# Side-chain swaps in a minibinder for an Ixodes xylosyltransferase

The target is UDP-D-xylose:beta-D-glucoside alpha-1,3-D-xylosyltransferase from Ixodes, possibly a single domain of it.

Target sequence: MLPNEDAVLYVDSDIVFLRPVEELWSYLGAMDSQQMVAMAPHAEDANVSAYTRYAKHPFVLPYGVNAGLMLMNLTRMRNFAWESRLEPMYEKYNRPFGDQALVNIVFHFFPEKLMMLSCKWNFRRLTSFVESTCGGDTPALVHGTGHSFTLPQKMPAIRAVFLSMLKVYGRAV

Starting binder sequence: MTERERRLKRALEIVLRESDDPEQRAIAAQFYALMESPDYRVIPAGDFEVRDGRLIFEGGLIIPRR

The two are predicted to dock like this:
């Protein structure tokens, strides 16, 4: 943990910001008195959400949250006893896989502690450009796959996402 | 700046200078610009290395400077 820091922004290694990071940091000041973490939805509708279709544990409604971007008020998370709450939930829900599953369980039971960001902060894969879930918002962050740094084909996947965005928004490269 | 942070910055510089992968250069440029900013500090969230001009990197912790 970062015991001397009041806040941190975590990002996965396979994201590209399309808006200034300062815009994300502004949400820290926009949190209400209960909120301690800001995150984006995991998916953009029920038909593509793994949580809606397959989860064997509670999750943040309606589509789960994605852990590839987490703006964290660390002071509030320490006061909440974040770390000590994780183990009981891990055991209660049959030891779910990964940190994202645990985060979804916590904020299912404590939704007032989460600030839900627009889906524009988590554009994933080509099929994630479903206008109905983002209300036509332009992407603020594109999130790749876990393979983008380790496999030769990662550039084609990123380019396909950008080309699909350009077709939707009418811009040429 | 800590030794891990200096090592990350050097790794990003290597990728920017030597990688033939535009995605790797774009990601490295993004994190490098944040590390150069007077407003932010970037700490690696896990292990990282440079291999064949590519950054193997779990993710970043971005912290505002005081």
């Amino acid at each position: 943990m970062l015991p001397n820091e009041d806040a941190v922004l975590y990002v996965d290694s396979d994201i590209v910001f399309l808006r200034p990071v300062e815009e994300l940091w502004s949400y820290l000041g926009a949190m209400d008195s209960q909120q301690m973490v800001a995150m984006a939805p995991h998916a953009e509708d029920a038909n593509v959400s793994a949580y809606t279709r397959y989860a064997k544990h509670p999750f943040v409604l309606p589509y789960g949250v994605n852990a590839g971007l987490m703006l964290m008020n660390l002071t509030r998370m320490r006061n909440f006893a974040w770390e000590s709450r994780l183990e009981p939930m891990y055991e209660k829900y049959n030891r779910p896989f990964g940190d994202q599953a645990l985060v979804n369980i916590v904020f299912h039971f404590f939704p007032e502690k989460l600030m839900m960001l627009s889906c524009k902060w988590n554009f994933r894969r080509l099929t994630s450009f479903v206008e109905s879930t983002c209300g036509g918002d332009t992407p603020a962050l594109v999130h790749g796959t876990g393979h983008s740094f380790t496999l030769p084909q990662k550039m084609p996947a990123i380019r396909a996402v950008f080309l699909s965005m350009l077709k939707v928004y009418g811009r040429a490269v | 700046m800590t030794e891990r942070e200096r090592r990350l910055k050097r790794a990003l510089e290597i990728v920017l200078r030597e990688s033939d992968d535009p995605e790797q250069r774009a990601i490295a440029a993004q994190f490098y610009a944040l590390m150069e900013s007077p407003d932010y500090r970037v700490i690696p969230a896990g292990d990282f290395e440079v291999r064949d001009g590519r950054l193997i990197f779990e993710g970043g912790l971005i912290i505002p400077r005081r």

All structures and binding outcomes here were computed, and none was measured.

## Trial 1: P22S, F57N and I63N

The binder's P22, in its second helix, had no lasting target contact. Loop residue F57 lay against the target's S13, and I63, on the fourth strand, against E5 and V8. The swaps ranked far lower than the start, and no reliable pose emerged. Trading two hydrophobic side chains for asparagine may have undermined the interface.

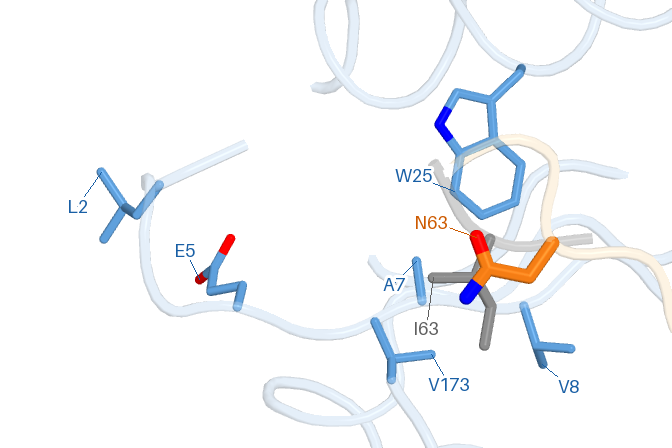
I63N near the target's E5, V8 and W25, with the old side chain gray, the new one orange and target residues blue. Each close-up shows one of several predicted models, with close polar atoms joined by dashes; the discussion ignores those that don't recur across predictions.

## Trial 2: F31W

F31, in the second helix, rested on the target's V11. With tryptophan the binder ranked higher and became the working design. W31 kept V11, reached S13 and hydrogen-bonded to its backbone, while the binder's L55 met the target's F149. The larger ring, with an NH that phenylalanine lacks, probably suited this partly polar site.

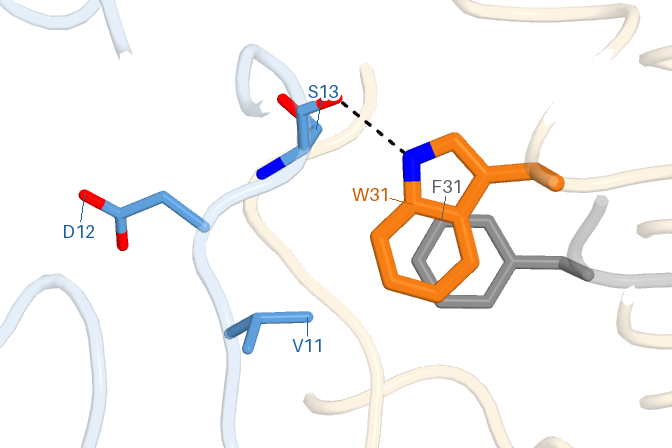
F31W beside the target's V11, D12 and S13.

## Trial 3: E23N, A29W and Q30V

In the same helix, E23 formed a salt bridge with the target's R125 and a hydrogen bond with S148, and A29 grazed G170. Q30 hydrogen-bonded to the backbone of I15 and F17. By the model, this variant was far less likely to bind. W29 covered L166, Y169 and G170, but N23 and V30 made only glancing contacts. Losing the polar anchors probably outweighed the added surface.

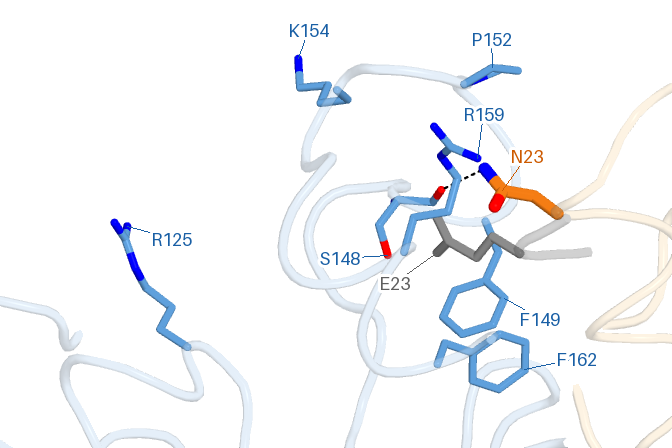
E23N near the target's R125, S148 and F149.

## Trial 4: L16F

L16, in the first helix, touched the target's V173. The swap left the ranking about level and was not kept. F16 found no stable partner, suggesting that this contact mattered little.

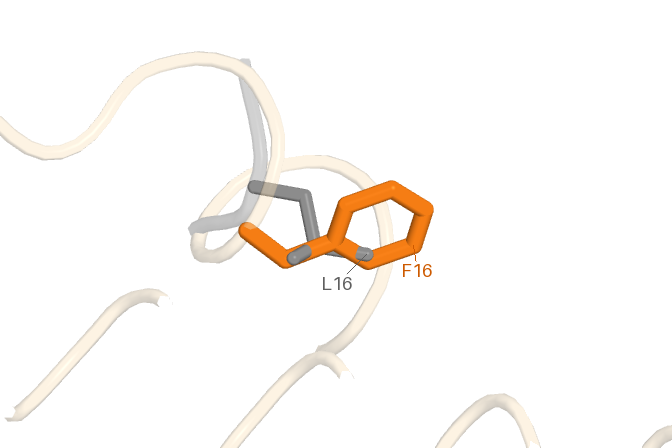
L16F, with the old binder overlaid and no target residue close enough to draw.

## Trial 5: E23K, Y40L and G60Y

E23 engaged the target's R125 and S148. Y40, on the first strand, lay against V21, E22 and W25, and G60 paired with the V11 backbone. The variant ranked about the same, so the working design stood. In a shifted pose, K23 hydrogen-bonded to the G144 and G146 backbone and Y60 reached S13, but L40 retained only V21. Gains and losses may have cancelled.

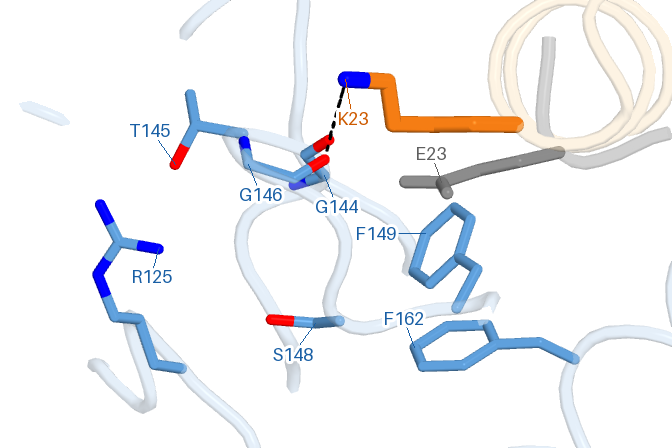
E23K among the target's R125, G144, G146 and F149.

## Trial 6: E23K, D39R and P64L

E23 still bridged to the target's R125, loop residue D39 sat near the like-charged E22, and P64 rested on W25. Together the swaps made binding more likely, by the model, and all were carried forward. K23 lay against F149, R39 formed a salt bridge with E22, and L64 met V8. Turning repulsion into attraction plausibly helped, though no swap was tested alone.

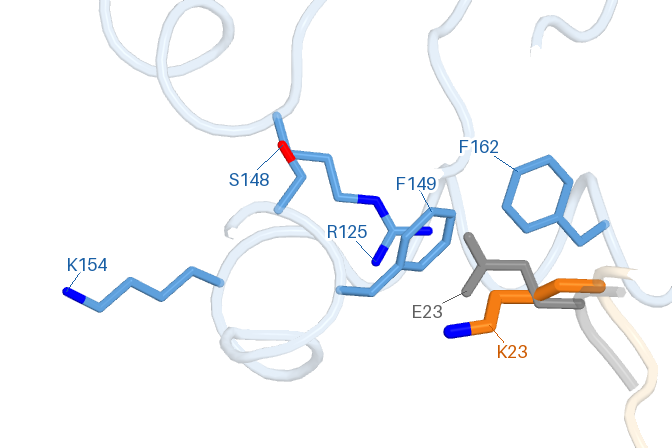
E23K near the target's R125, S148 and F149.

## Trial 7: G60Y

In the new working design, G60 made a backbone hydrogen bond to the target's Y10. Tyrosine brought no appreciable change in rank and was not adopted. Y60 paired with the V11 backbone and touched V11 and S13, but the binder's W31 lost its hydrogen bond to S13, perhaps an even trade.

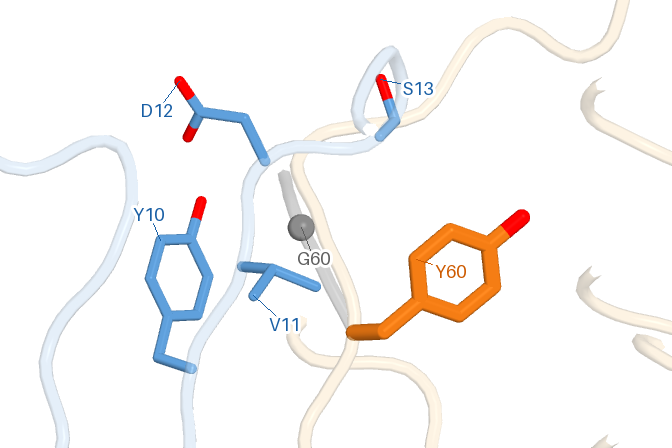
G60Y along the target's Y10 to S13.

## Trial 8: W31H, A33P and R65K

W31 covered the target's V11, I15 and F17, helix neighbor A33 touched Y169, and loop residue R65 lay on W25. This combination ranked lower. K65 preserved its contact, but H31 only brushed V11 and I15, and P33 lost Y169. A smaller ring and a helix-straining proline were both plausible causes.

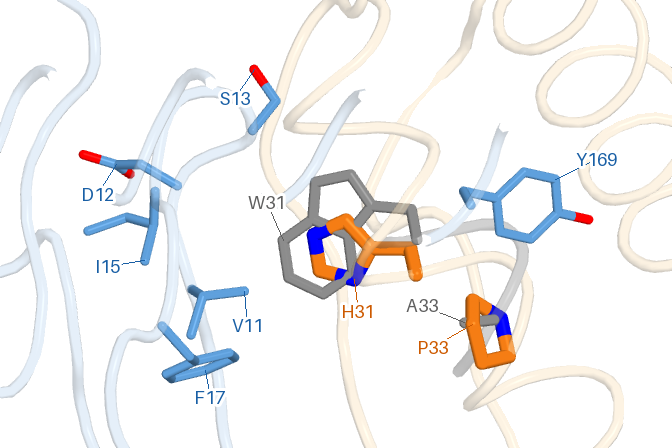
W31H and A33P with the target's V11, I15, F17 and Y169.

## Trial 9: E58D

The binder's loop residue E58 had no persistent target contact. Shortening it left the binder about as likely to bind, by the model, and the working design stayed. D58 found no partner either, which probably explained the indifference.

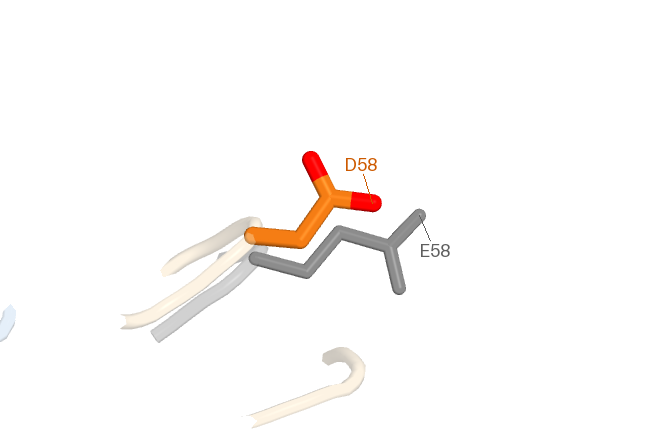
E58D, with no target residue near enough to draw.

## Trial 10: K23L, A29S and L61I

K23 touched the target's F149, A29 touched Y169, and strand residue L61 paired with the V11 backbone. The model ranked the result lower. The pose moved: L23 reached F149 and F162, S29 lost Y169, and I61 met V8 in place of its backbone pairing. The latter two losses may have outweighed the extra aromatic contact.

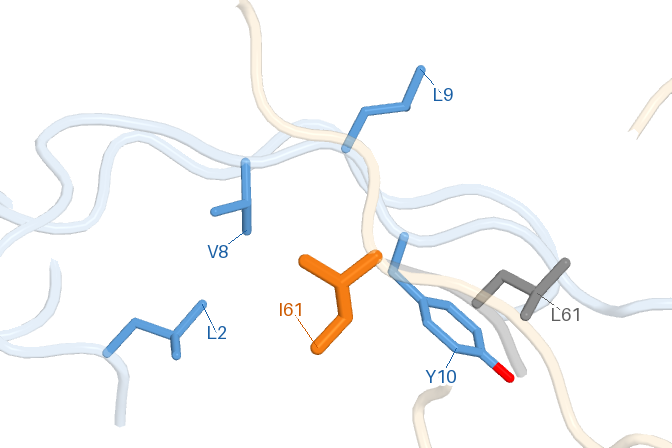
L61I near the target's V8, L9 and Y10, with the old binder overlaid.

## Trial 11: Q30R, L34R and F57L

Q30 hydrogen-bonded to the target's I15 and F17 backbone, L34 in the same helix skimmed F17 and V21, and F57 touched S13. Binding became far less likely, by the model. In an altered pose, R30 touched V16 without those hydrogen bonds, R34 lay on F17, and L57 moved to F149. Losing glutamine's bonds while bringing charges to a hydrophobic patch was probably costly.

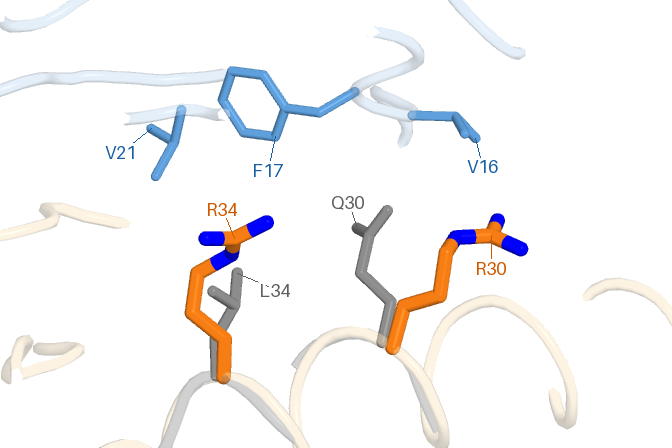
Q30R and L34R by the target's V16, F17 and V21, with the old binder overlaid.

## Trial 12: G59K, I63L and L64P

On the fourth strand, G59 grazed the target's Y10 and S13, I63 paired with the L9 backbone and contacted L9 and F17, and L64 touched V8. The variant ranked below the working design. K59 gained salt bridges to D12 and D99, but the pose shifted, sending L63 to E5 and V8 and P64 to W25. The new ion pairs apparently did not repay the rearrangement.

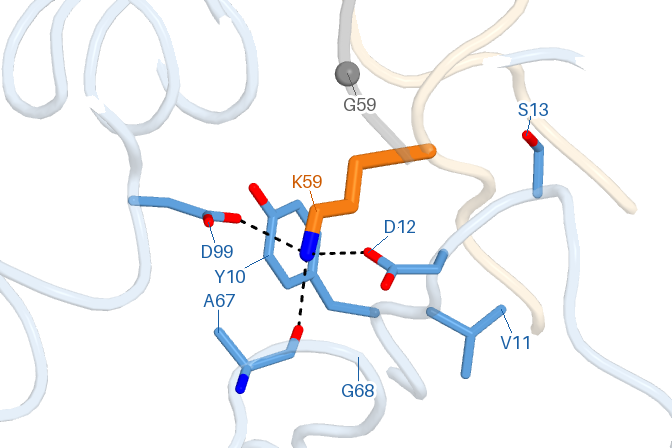
G59K near the target's Y10, D12 and D99, with the old binder overlaid.

## Trial 13: R39Q, G60F and L61E

R39 held the salt bridge to the target's E22, while G60 and L61 made backbone bonds to Y10 and V11. A large drop in rank followed the swaps. Q39 scarcely reached E22, F60 took over the V11 pairing, and E61 lay against V8. Since tyrosine at 60 had been tolerated, the lost bridge and the carboxylate beside a valine were likelier culprits.

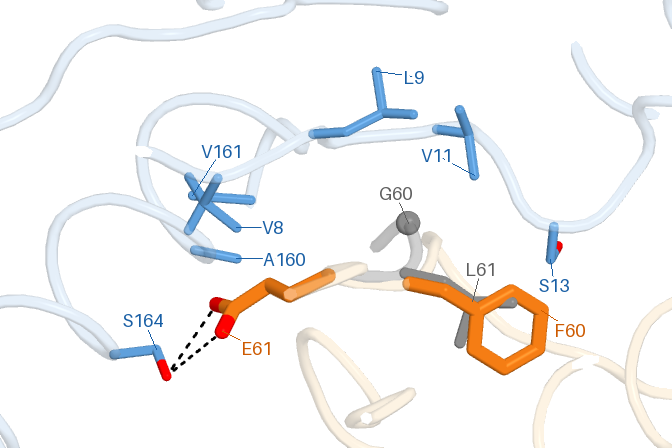
G60F and L61E near the target's V8, V11 and S13, with the old binder overlaid.

## Trial 14: Y40F, A45L and I63H

Y40 hydrogen-bonded to the target's E22, loop residue A45 brushed Y10, and I63 sat against L9 and F17. The model judged this variant far less likely to bind. As the pose shifted, L45 reached Y10 and V161, but F40 lost E22 and H63 only skimmed V8 and W25. Removing the hydroxyl and putting a polar ring at a hydrophobic site may both have hurt.

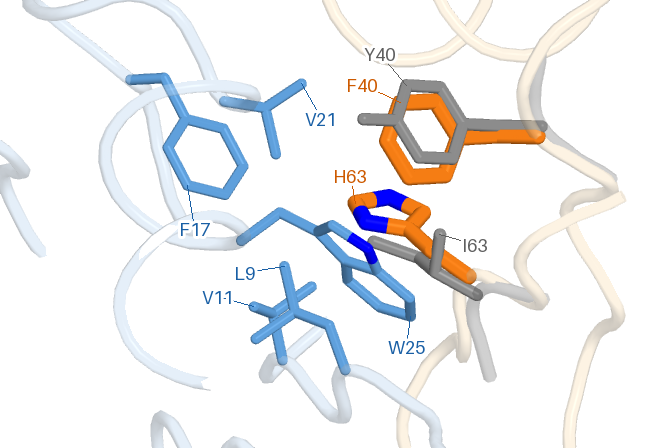
I63H and Y40F with the target's L9, F17, V21 and W25, and the old binder overlaid.

## Trial 15: F57M, G60Y and L61F

F57 touched the target's S13, and G60 and L61 bonded through their backbones to Y10 and V11. The trio ranked higher and became the working design. M57 added a backbone hydrogen bond to S13, Y60 paired with V11, and F61 spread across L2, V8 and Y10. G60Y alone had changed little, so the gain probably needed one or both other swaps, perhaps through F61's broad hydrophobic contact.

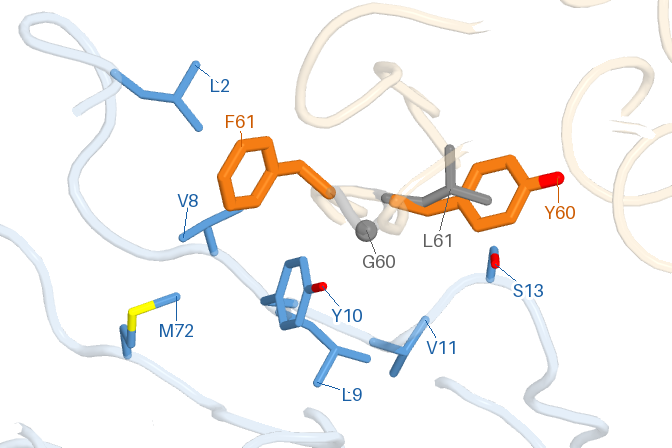
L61F and G60Y near the target's L2, V8, Y10 and S13, with the old binder overlaid.

## Trial 16: A29K, R39Q and I62K

A29 touched the target's Y169 and R39 bridged to E22. Strand residue I62 now paired with the L9 backbone and nestled against L9 and F17. These swaps ranked far lower. K29 and Q39 made only faint contacts, and in a displaced pose K62 lay on L2, V8 and Y10. The strand may have slipped to avoid burying lysine, compounding the lost salt bridge.

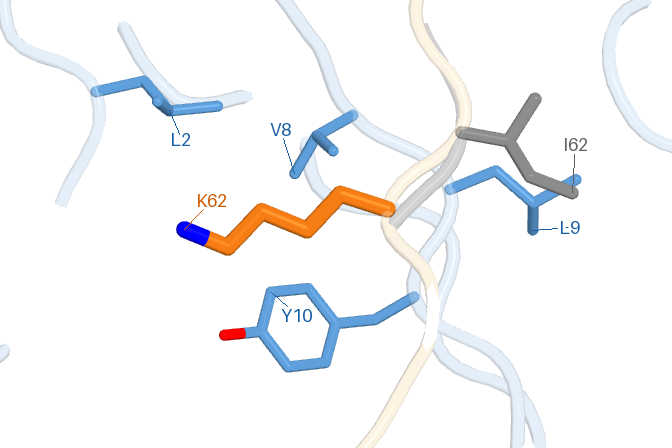
I62K near the target's L2, V8, L9 and Y10, with the old binder overlaid.

## Trial 17: E13Y, A26E and Y60N

The binder's E13, in the first helix, had no regular partner. A26, in the second, fitted against the target's F162 and L166, and Y60 paired with V11. The variant was less likely to bind, by the model. The pose changed, Y13 remained free, and N60 hydrogen-bonded to D12 but lost the backbone pairing. E26 merely grazed V16, probably too large and charged for alanine's niche.

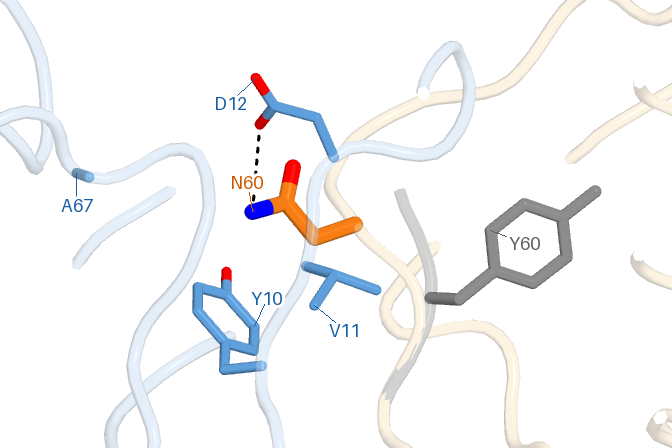
Y60N beside the target's Y10, V11 and D12, with the old binder overlaid.

## What the target wants from a binder

The best design came from trial 15 and carried E23K, F31W, D39R, F57M, G60Y, L61F and P64L. It ranked far higher than the start, with a confidently predicted interface.

Final binder sequence: MTERERRLKRALEIVLRESDDPKQRAIAAQWYALMESPRYRVIPAGDFEVRDGRLIMEGYFIILRR

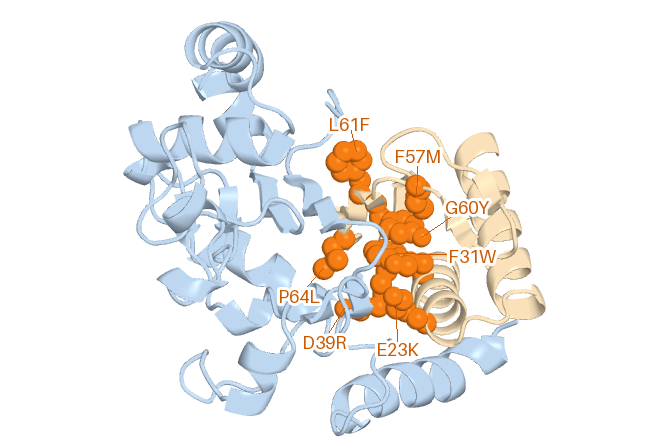
The final complex, with the target pale blue, the binder pale orange and the side chains changed from the start as orange spheres.

The predictions favor a binder strand whose backbone pairs with the target's L9 and V11, here through positions 62 and 60. Its side chains are best kept largely hydrophobic: an aromatic at 61 over L2, V8 and Y10, and isoleucines at 62 and 63. Methionine at 57 fits beside S13.

On the binder's second helix, they favor glutamine at 30 for the I15 and F17 backbone, tryptophan at 31 over V11 and F17, and alanines at 26, 29 and 33 against F162, L166 and Y169. Lysine at 23 suits G144 and F149. Beside the target's E22, the preferred pair is arginine at 39 and tyrosine at 40.

The predictions argue against polar or charged side chains at 26 and 61 to 63, proline at 33, and giving up Q30's hydrogen bonds or R39's salt bridge. Most of these preferences were inferred from combined swaps, and only the benefit of F31W was isolated.